# Designing a nanobody against a Streptomyces DUF7683 domain-containing protein

The target, a DUF7683 domain-containing protein from Streptomyces: MGSTHYTVTAYPKDSDFPAGETELTDADPAFLAGLFGIPVERFVDVYPMDAGHMAVLERTAGLAFDPAVYDYFLEVTAG

The starting nanobody, numbered sequentially along its chain: EVQLVESGGGVVQPGGSLRLSCVASRIPISLYRLAWYRQTPGNQRDWLATIFIGGATRYADSVKGRFTVSRDNAKNTVYLQMNSLRPEDTALYYCRDSVRDYWGQGTLVTVSS

Co-folded model of the target and the binder:
Amino acid sequence: MGSTHYTVTAYPKDSDFPAGETELTDADPAFLAGLFGIPVERFVDVYPMDAGHMAVLERTAGLAFDPAVYDYFLEVTAG
Amino acid sequence: EVQLVESGGGVVQPGGSLRLSCVASRIPISLYRLAWYRQTPGNQRDWLATIFIGGATRYADSVKGRFTVSRDNAKNTVYLQMNSLRPEDTALYYCRDSVRDYWGQGTLVTVSS
């Protein structure tokens, strides 16, 4: 099986083009899936992030979010 | 080659509704990240909405609550449902394959009394 990648992608409010991407290289897949309320074996998609998701990842992964400027998604990809 | 064909444009009164279609060829629509854009003469194309491969959606603030994007895999089609139309929504509407940067030819929507 290929490896799974978890990326936080920032989209400007008025654009379909991402402004930035941050890969979560140290993230526990079960933790992330639980945060989004999805069984880890089905956690293979693109998920919108809300304020709760952002607060958790700020604390646990040291990420910074500016939701007034960007929409954020967690993108899960497998090789 | 990939082709995207928009349809469903027409003339409608303010407050009316239209549903636009974007039909894809060669690749199942479920493998596309598709976006809707619109353009008035002399202006840049404005992004409106995106449907991601897994079905999540995102909308520009100007259309949020009025426009809905959806997908029908059996028909290989993405739709843009436009409600509560205003004269300002008059434009040429395009769908775009965001991954491969392909555009359709557009379908004209005119909102006029």
């Amino acid at each position: 099986m290929g490896s799974t990648h978890y990326t936080v992608t920032a989209y400007p409010k008025d654009s379909d083009f991402p402004a930035g991407e941050t890969e979560l290289t140290d993230a526990d897949p079960a933790f992330l899936a639980g945060l989004f309320g999805i069984p880890v074996e089905r956690f293979v998609d693109v998920y919108p992030m809300d304020a709760g998701h952002m607060a958790v990842l700020e604390r646990t992964a040291g990420l910074a979010f500016d939701p007034a400027v960007y929409d954020y998604f967690l993108e899960v990809t497998a090789g | 080659e990939v082709q995207l064909v928009e349809s469903g444009g027409g003339v409608v009164q303010p407050g009316g509704s239209l549903r636009l279609s974007c039909v894809a060829s060669r690749i199942p629509i479920s493998l596309y990240r598709l976006a809707w854009y619109r353009q008035t003469p002399g202006n840049q194309r404005d992004w409106l909405a995106t449907i991601f491969i897994g079905g999540a959606t995102r909308y520009a603030d100007s259309v949020k609550g009025r426009f809905t994007v959806s997908r029908d895999n059996a028909k290989n089609t993405v739709y843009l449902q436009m409600n509560s139309l205003r004269p300002e929504d008059t434009a040429l509407y395009y769908c775009r394959d965001s991954v491969r940067d392909y555009w359709g030819q557009g379908t004209l929507v005119t909102v006029s009394s």

All structures and outcomes here are computed predictions about the binding interface, not measurements.

Round 1. Swapping A to D at binder position 35 and R to Y at 58 plausibly makes binding far worse in the model. In the starting design, our first template, R58 in CDR2 lies against target Y11, D71 and F73, forms a salt bridge with D71, and hydrogen-bonds to the backbone of P12 and S15. Tyrosine cannot supply that charge, and the new D35 may repel nearby target D16. The variant has no reliable predicted placement, so both explanations are inferences.

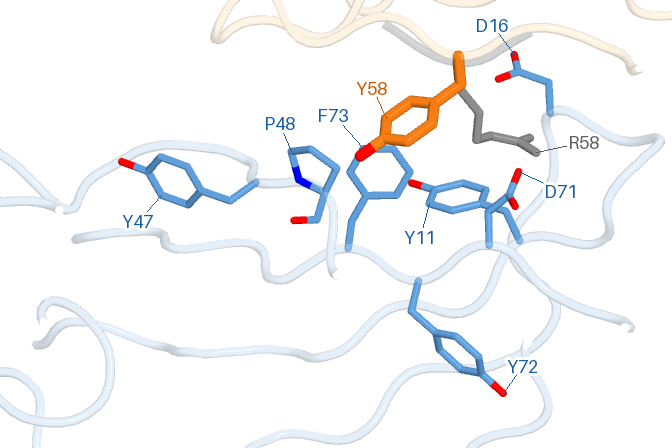
R to Y at 58, overlaid on the template's pose near target Y11, D71 and F73, with the old side chain gray, the new one orange and target residues blue. Here and below, any dashes link polar atoms that lie close in one sampled model; the discussion ignores those that don't recur across predictions.

Round 2. Changing A to L at 35, R to Q at 96 and S to R at 98 is predicted to leave a much weaker binder. All three template residues meet target D16: A35 grazes it, while in CDR3, R96 forms a salt bridge and S98 a hydrogen bond. R96 also rests on target F17. No convincing complex emerges, perhaps because glutamine drops a charge while leucine and arginine crowd the aspartate.

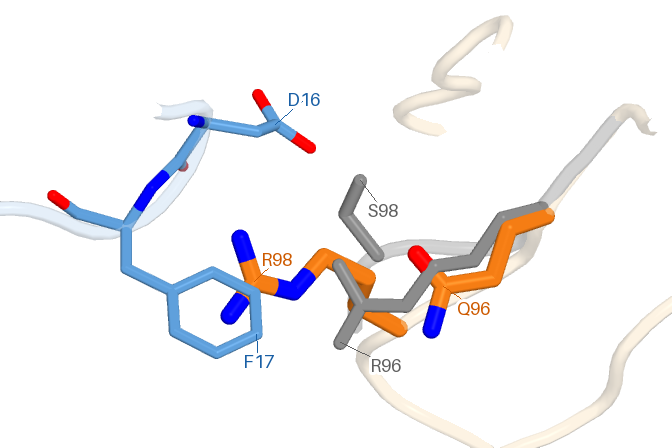
S to R at 98 and R to Q at 96, overlaid near target D16 and F17.

Round 3. There is reason to expect that F to I at 52, G to Y at 54 and R to V at 58 make binding far weaker. Binder F52 normally sits against target Y11, V46 and F73, a largely hydrophobic patch suited to a flat ring, and G54 skims target D45. Isoleucine probably covers the patch less well, and valine cannot replace arginine's polar bonds. The variant's placement is uncertain.

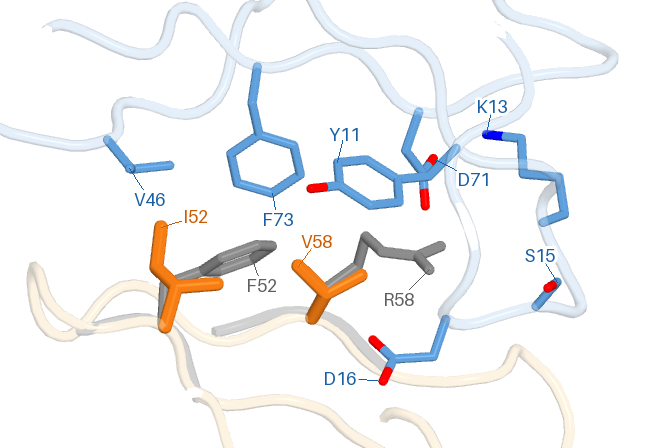
R to V at 58 and F to I at 52, overlaid near target Y11, V46, D71 and F73.

Round 4. With I to P at 53, R to K at 58 and R to D at 100, modelled binding is far tighter. Where I53 had no steady contact, P53 nestles against target V46, and their backbones share a hydrogen bond. Proline's rigidity may hold CDR2 in a suitable shape. K58 keeps arginine's contacts and adds a hydrogen bond to the backbone of target K13. Position 100 makes no lasting contact either way, while binder R33 gains a salt bridge with target D16. No swap can take sole credit, and all three enter the template.

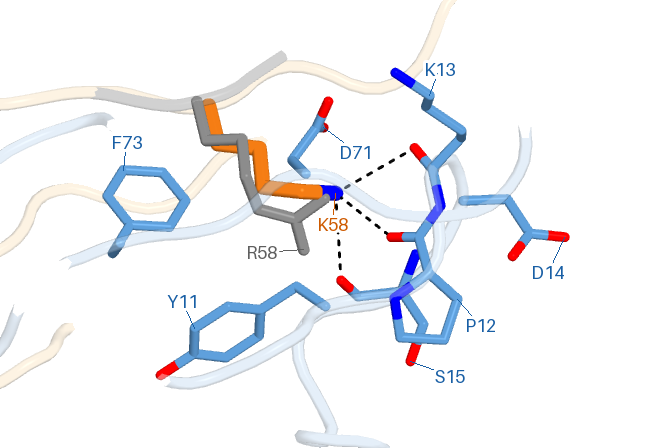
R to K at 58, beside target Y11, P12, K13, S15 and D71.

Round 5. The combination of P to I at 53, K to R at 58 and D to E at 100 underperforms the template in predicted binding. I53 gives up the contacts with target V46 and only brushes D45, and R58 misses the bond to target K13. E100 stays out of contact, while binder S98 loses its hydrogen bond to target D16. Since position 100 remains acidic, the decline suggests that the CDR2 pair matters.

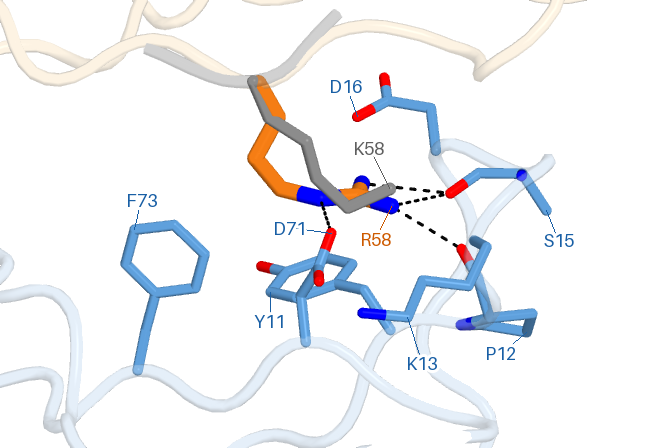
K to R at 58, beside target Y11, K13, D71 and F73.

Round 6. Y to A at 32 and K to R at 58 bring computed binding down. Neither residue at 32 engages the target steadily. R58 retains the salt bridge to target D71 but loses its packing there and the bond to K13. Binder G54 gains a backbone hydrogen bond to target D45, yet P53 lets go of target V46. The broader arginine tip may shift CDR2, though an indirect effect of A32 is also possible.

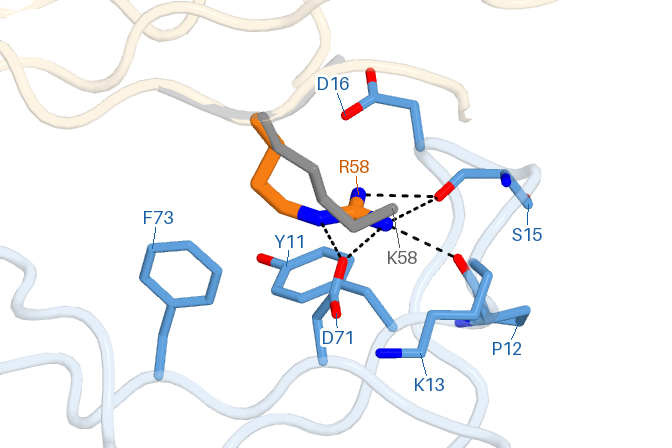
K to R at 58, with target P12, K13, S15 and D71.

Round 7. With F to Y at 52, P to M at 53 and K to T at 58 in place, the nanobody is predicted to bind far worse. It finds no dependable position on the target. Threonine is uncharged and probably too short to reach target D71 and the backbone of P12, K13 and S15. Methionine releases proline's restraint beside target V46, and tyrosine adds a hydroxyl at the hydrophobic patch.

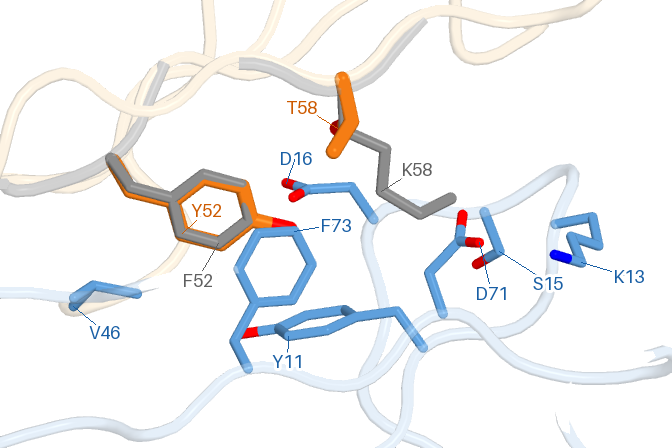
K to T at 58 and F to Y at 52, overlaid near target Y11, V46, D71 and F73.

Round 8. Swapping A to F at 35 and P to A at 53 is expected to leave a much weaker binder. Alanine offers target V46 less surface and less rigidity than proline, while a phenyl ring may not fit where A35 just reaches target D16. Without a trustworthy model of the complex, either cause remains possible.

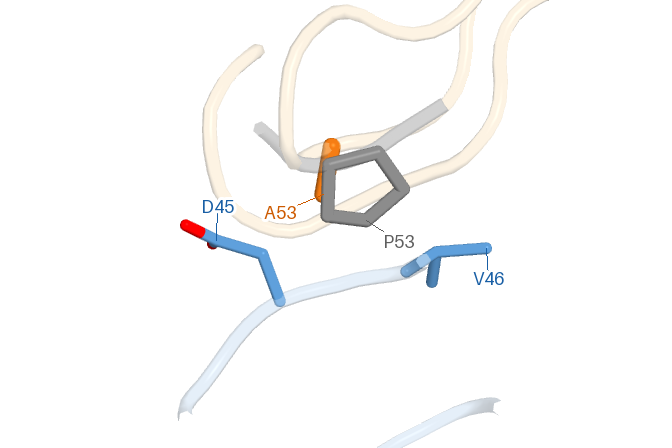
P to A at 53, overlaid near target D45 and V46.

Round 9. Expect K to T at 58 and R to K at 96 to weaken predicted binding greatly. The binding geometry is unresolved. Lysine at 96 preserves the charge that pairs with target D16, though it lacks arginine's flat end for resting on F17. Threonine at 58 is the more drastic change, likely forfeiting the salt bridge to target D71 and the nearby backbone bonds.

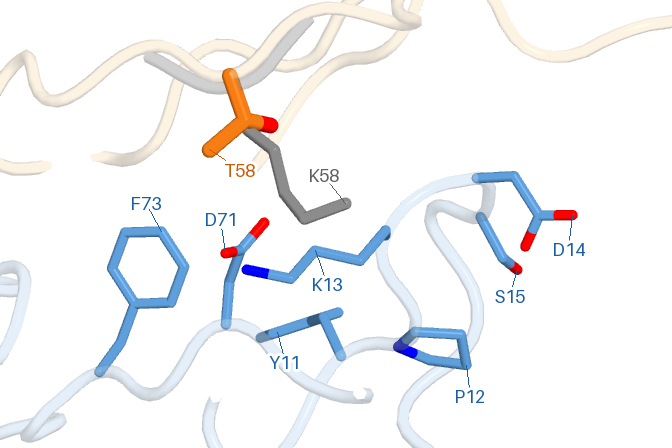
K to T at 58, overlaid near target P12, K13, S15 and D71.

Round 10. With F to I at 52, R to T at 96 and S to A at 98, modelled binding is far looser. These swaps remove the ring against target Y11, V46 and F73, along with a charge and a hydroxyl that serve target D16. Weakening both regions together may explain why no clear docking arrangement appears.

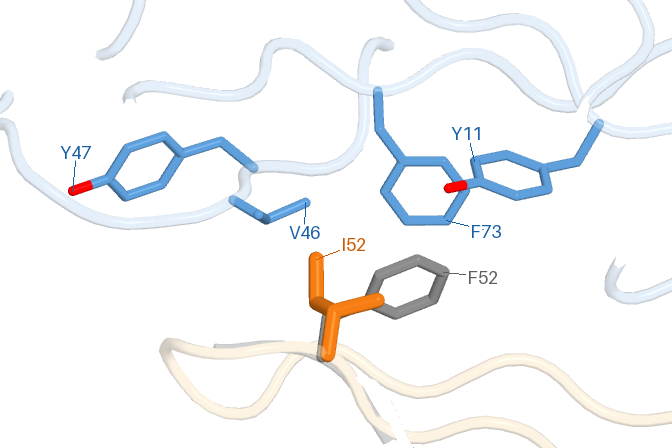
F to I at 52, overlaid near target Y11, V46 and F73.

Round 11. The set P to Y at 53, G to Y at 54 and A to M at 56 falls far below the template in predicted binding. In the template, P53 holds target V46, G54 skims D45, and A56 lightly meets V46, P48 and F73. The variant cannot be placed with confidence, which suggests that this compact stretch of CDR2 cannot take so much bulk, or needs the backbone shapes of proline and glycine.

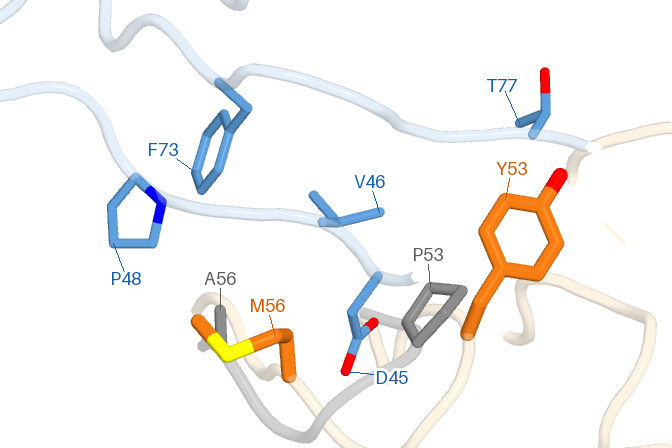
A to M at 56 and P to Y at 53, near target D45, V46, P48 and F73.

Round 12. F to W at 52 and K to I at 58 send computed binding sharply down. Tryptophan is still aromatic but may be too large for the space against target Y11, V46 and F73. Isoleucine keeps hydrocarbon surface but lacks the amino group that lysine offers target D71 and the neighboring backbone. No reliable complex is available to test either idea.

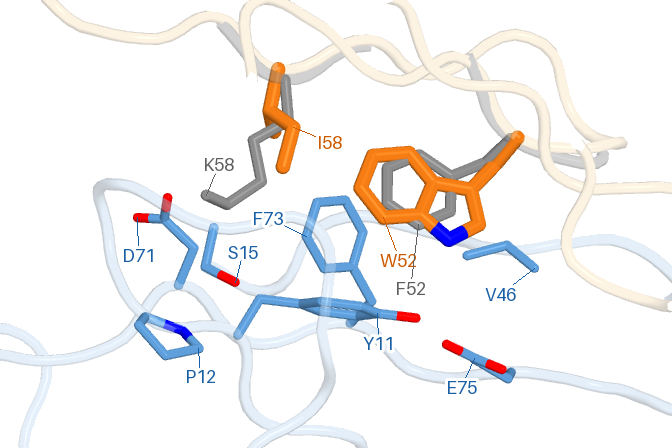
K to I at 58 and F to W at 52, overlaid near target Y11, V46, D71 and F73.

Round 13. With I to V at 29, Y to R at 32 and L to M at 34, the nanobody plausibly binds better, according to the prediction. None of these CDR1 positions touches the target steadily, before or after, so contacts do not explain the gain. They might influence how binder R33 is presented. All three swaps join the template.

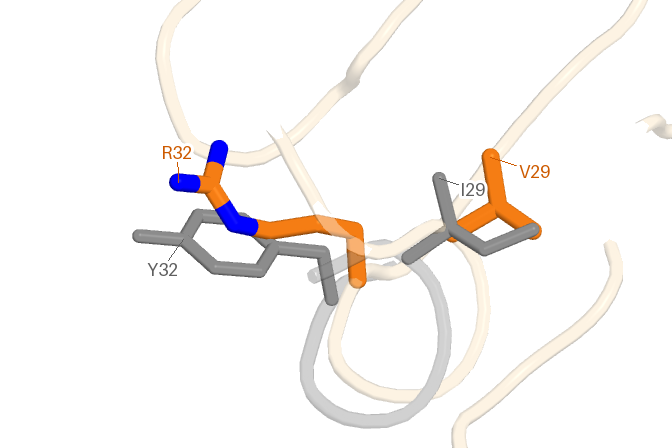
I to V at 29 and Y to R at 32, with no target residue close enough to draw.

Round 14. Changing A to T at 35, P to I at 53 and S to V at 98 is predicted to leave a far weaker binder. Valine cannot make serine's side-chain hydrogen bond to target D16, and threonine adds bulk beside that same aspartate. Isoleucine probably gives up the hold on target V46, as in round 5, although this variant's placement is too uncertain to tell.

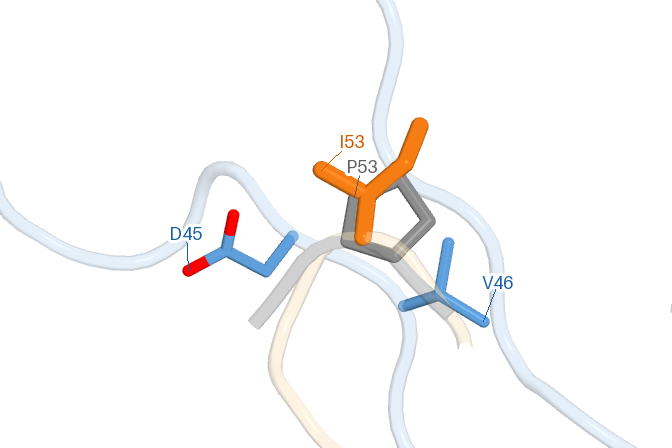
P to I at 53, overlaid near target D45 and V46.

Round 15. There is reason to expect stronger binding from S to R at 30 and V to T at 99. Neither position, in CDR1 and CDR3 respectively, has a persistent target contact in either form, so the cause is unclear. Added positive charge might suit this acidic site at a distance. Both swaps are carried into the template.

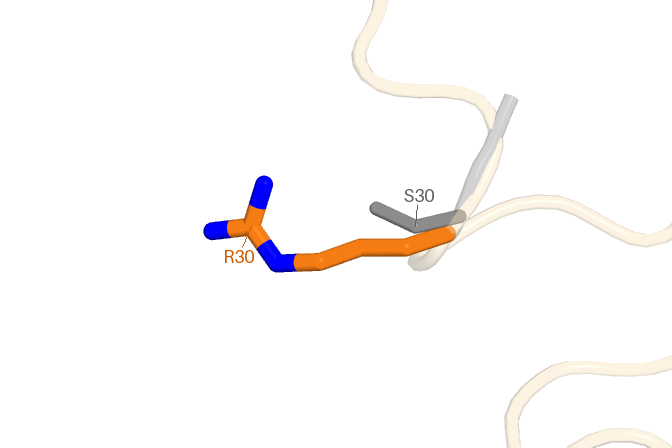
S to R at 30, with no target residue within drawing range.

Round 16. With F to Y at 52, R to D at 96 and S to N at 98, modelled binding is much looser. By now binder R96 only grazes target D16, but an aspartate there could repel it. Asparagine may be too long to reproduce serine's bond to D16, and tyrosine's hydroxyl may sit poorly among target Y11, V46 and F73. The model settles on no credible arrangement.

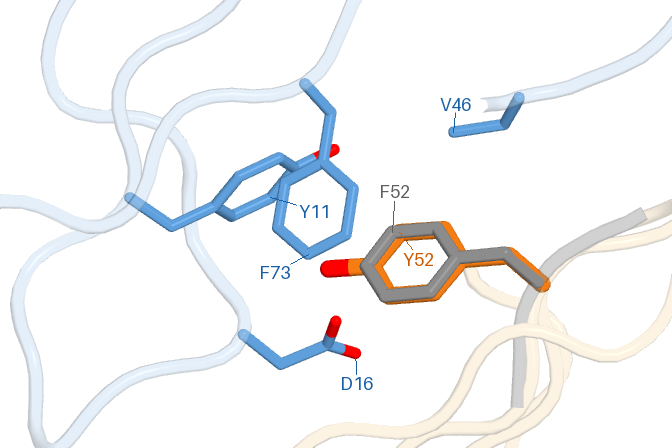
F to Y at 52, overlaid near target Y11, V46 and F73.

Round 17. The pair T to I at 50 and F to L at 52 greatly underperforms the template in predicted binding. Binder T50 both rests against target D16 and hydrogen-bonds to it, whereas isoleucine offers that charge only hydrocarbon. Leucine is hydrophobic but has no ring to set against target Y11 and F73. Either loss could account for the poorly defined complex.

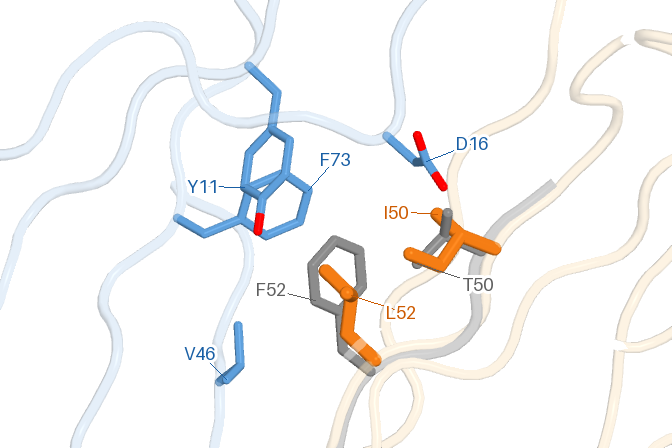
F to L at 52 and T to I at 50, near target Y11, D16, V46 and F73.

Round 18. L to I at 31, M to L at 34 and P to I at 53 take computed binding steeply down. Positions 31 and 34 remain without steady target contacts. I53 merely brushes target D45 and V46, losing proline's packing and backbone hydrogen bond with V46. This echoes round 5, though the CDR1 swaps may contribute indirectly.

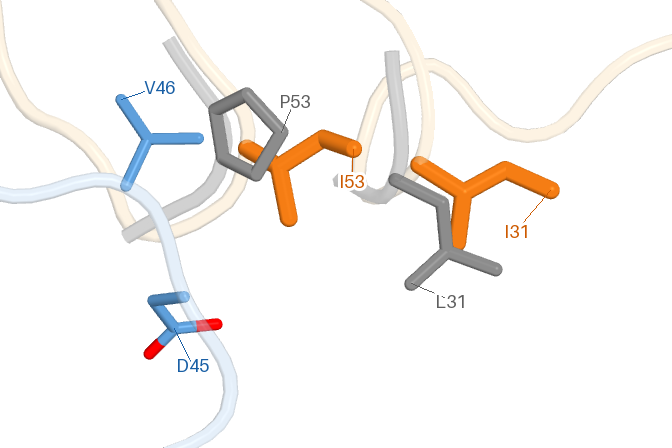
P to I at 53 and L to I at 31, with target D45 and V46.

The best design is the template from round 15, predicted to bind far better than the start. It carries V29, R30, R32, M34, P53, K58, T99 and D100.

Its sequence: EVQLVESGGGVVQPGGSLRLSCVASRIPVRLRRMAWYRQTPGNQRDWLATIFPGGATKYADSVKGRFTVSRDNAKNTVYLQMNSLRPEDTALYYCRDSTDDYWGQGTLVTVSS

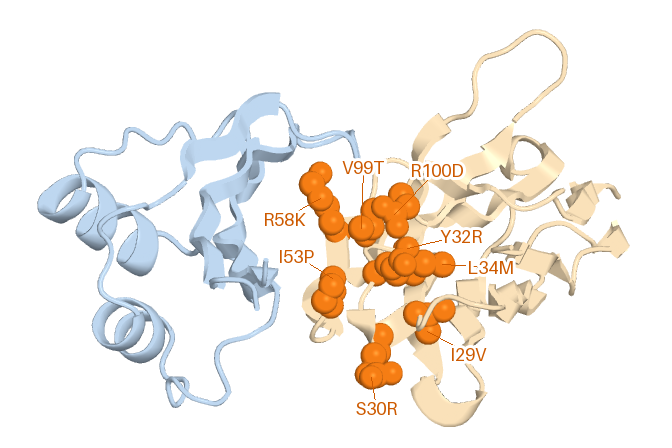
The whole final complex, with the target pale blue, the binder pale orange and side chains that differ from the start as orange spheres.

Against this target, the predictions favor an interface built around CDR2. Phenylalanine at 52 covers target Y11, V46 and F73, proline at 53 pairs with V46, and a small alanine at 56 meets P48. Position 58 calls for a long, positive side chain, preferably lysine, to reach target D71 and the backbone of P12, K13 and S15.

They also favor polar partners around target D16: a positive R33 and the small hydroxyl side chains of T50 and S98, with framework W47 lying across target D14, S15 and D16. Further predicted gains come from CDR1 and CDR3 positions outside direct contact.

The predictions disfavor uncharged residues at 58, replacements for F52, P53 or R96, added bulk at 35, 54 or 56, and loss of the hydroxyl at 50 or 98. Because every round combines swaps, each of these preferences is an inference, firmest where the pattern recurs.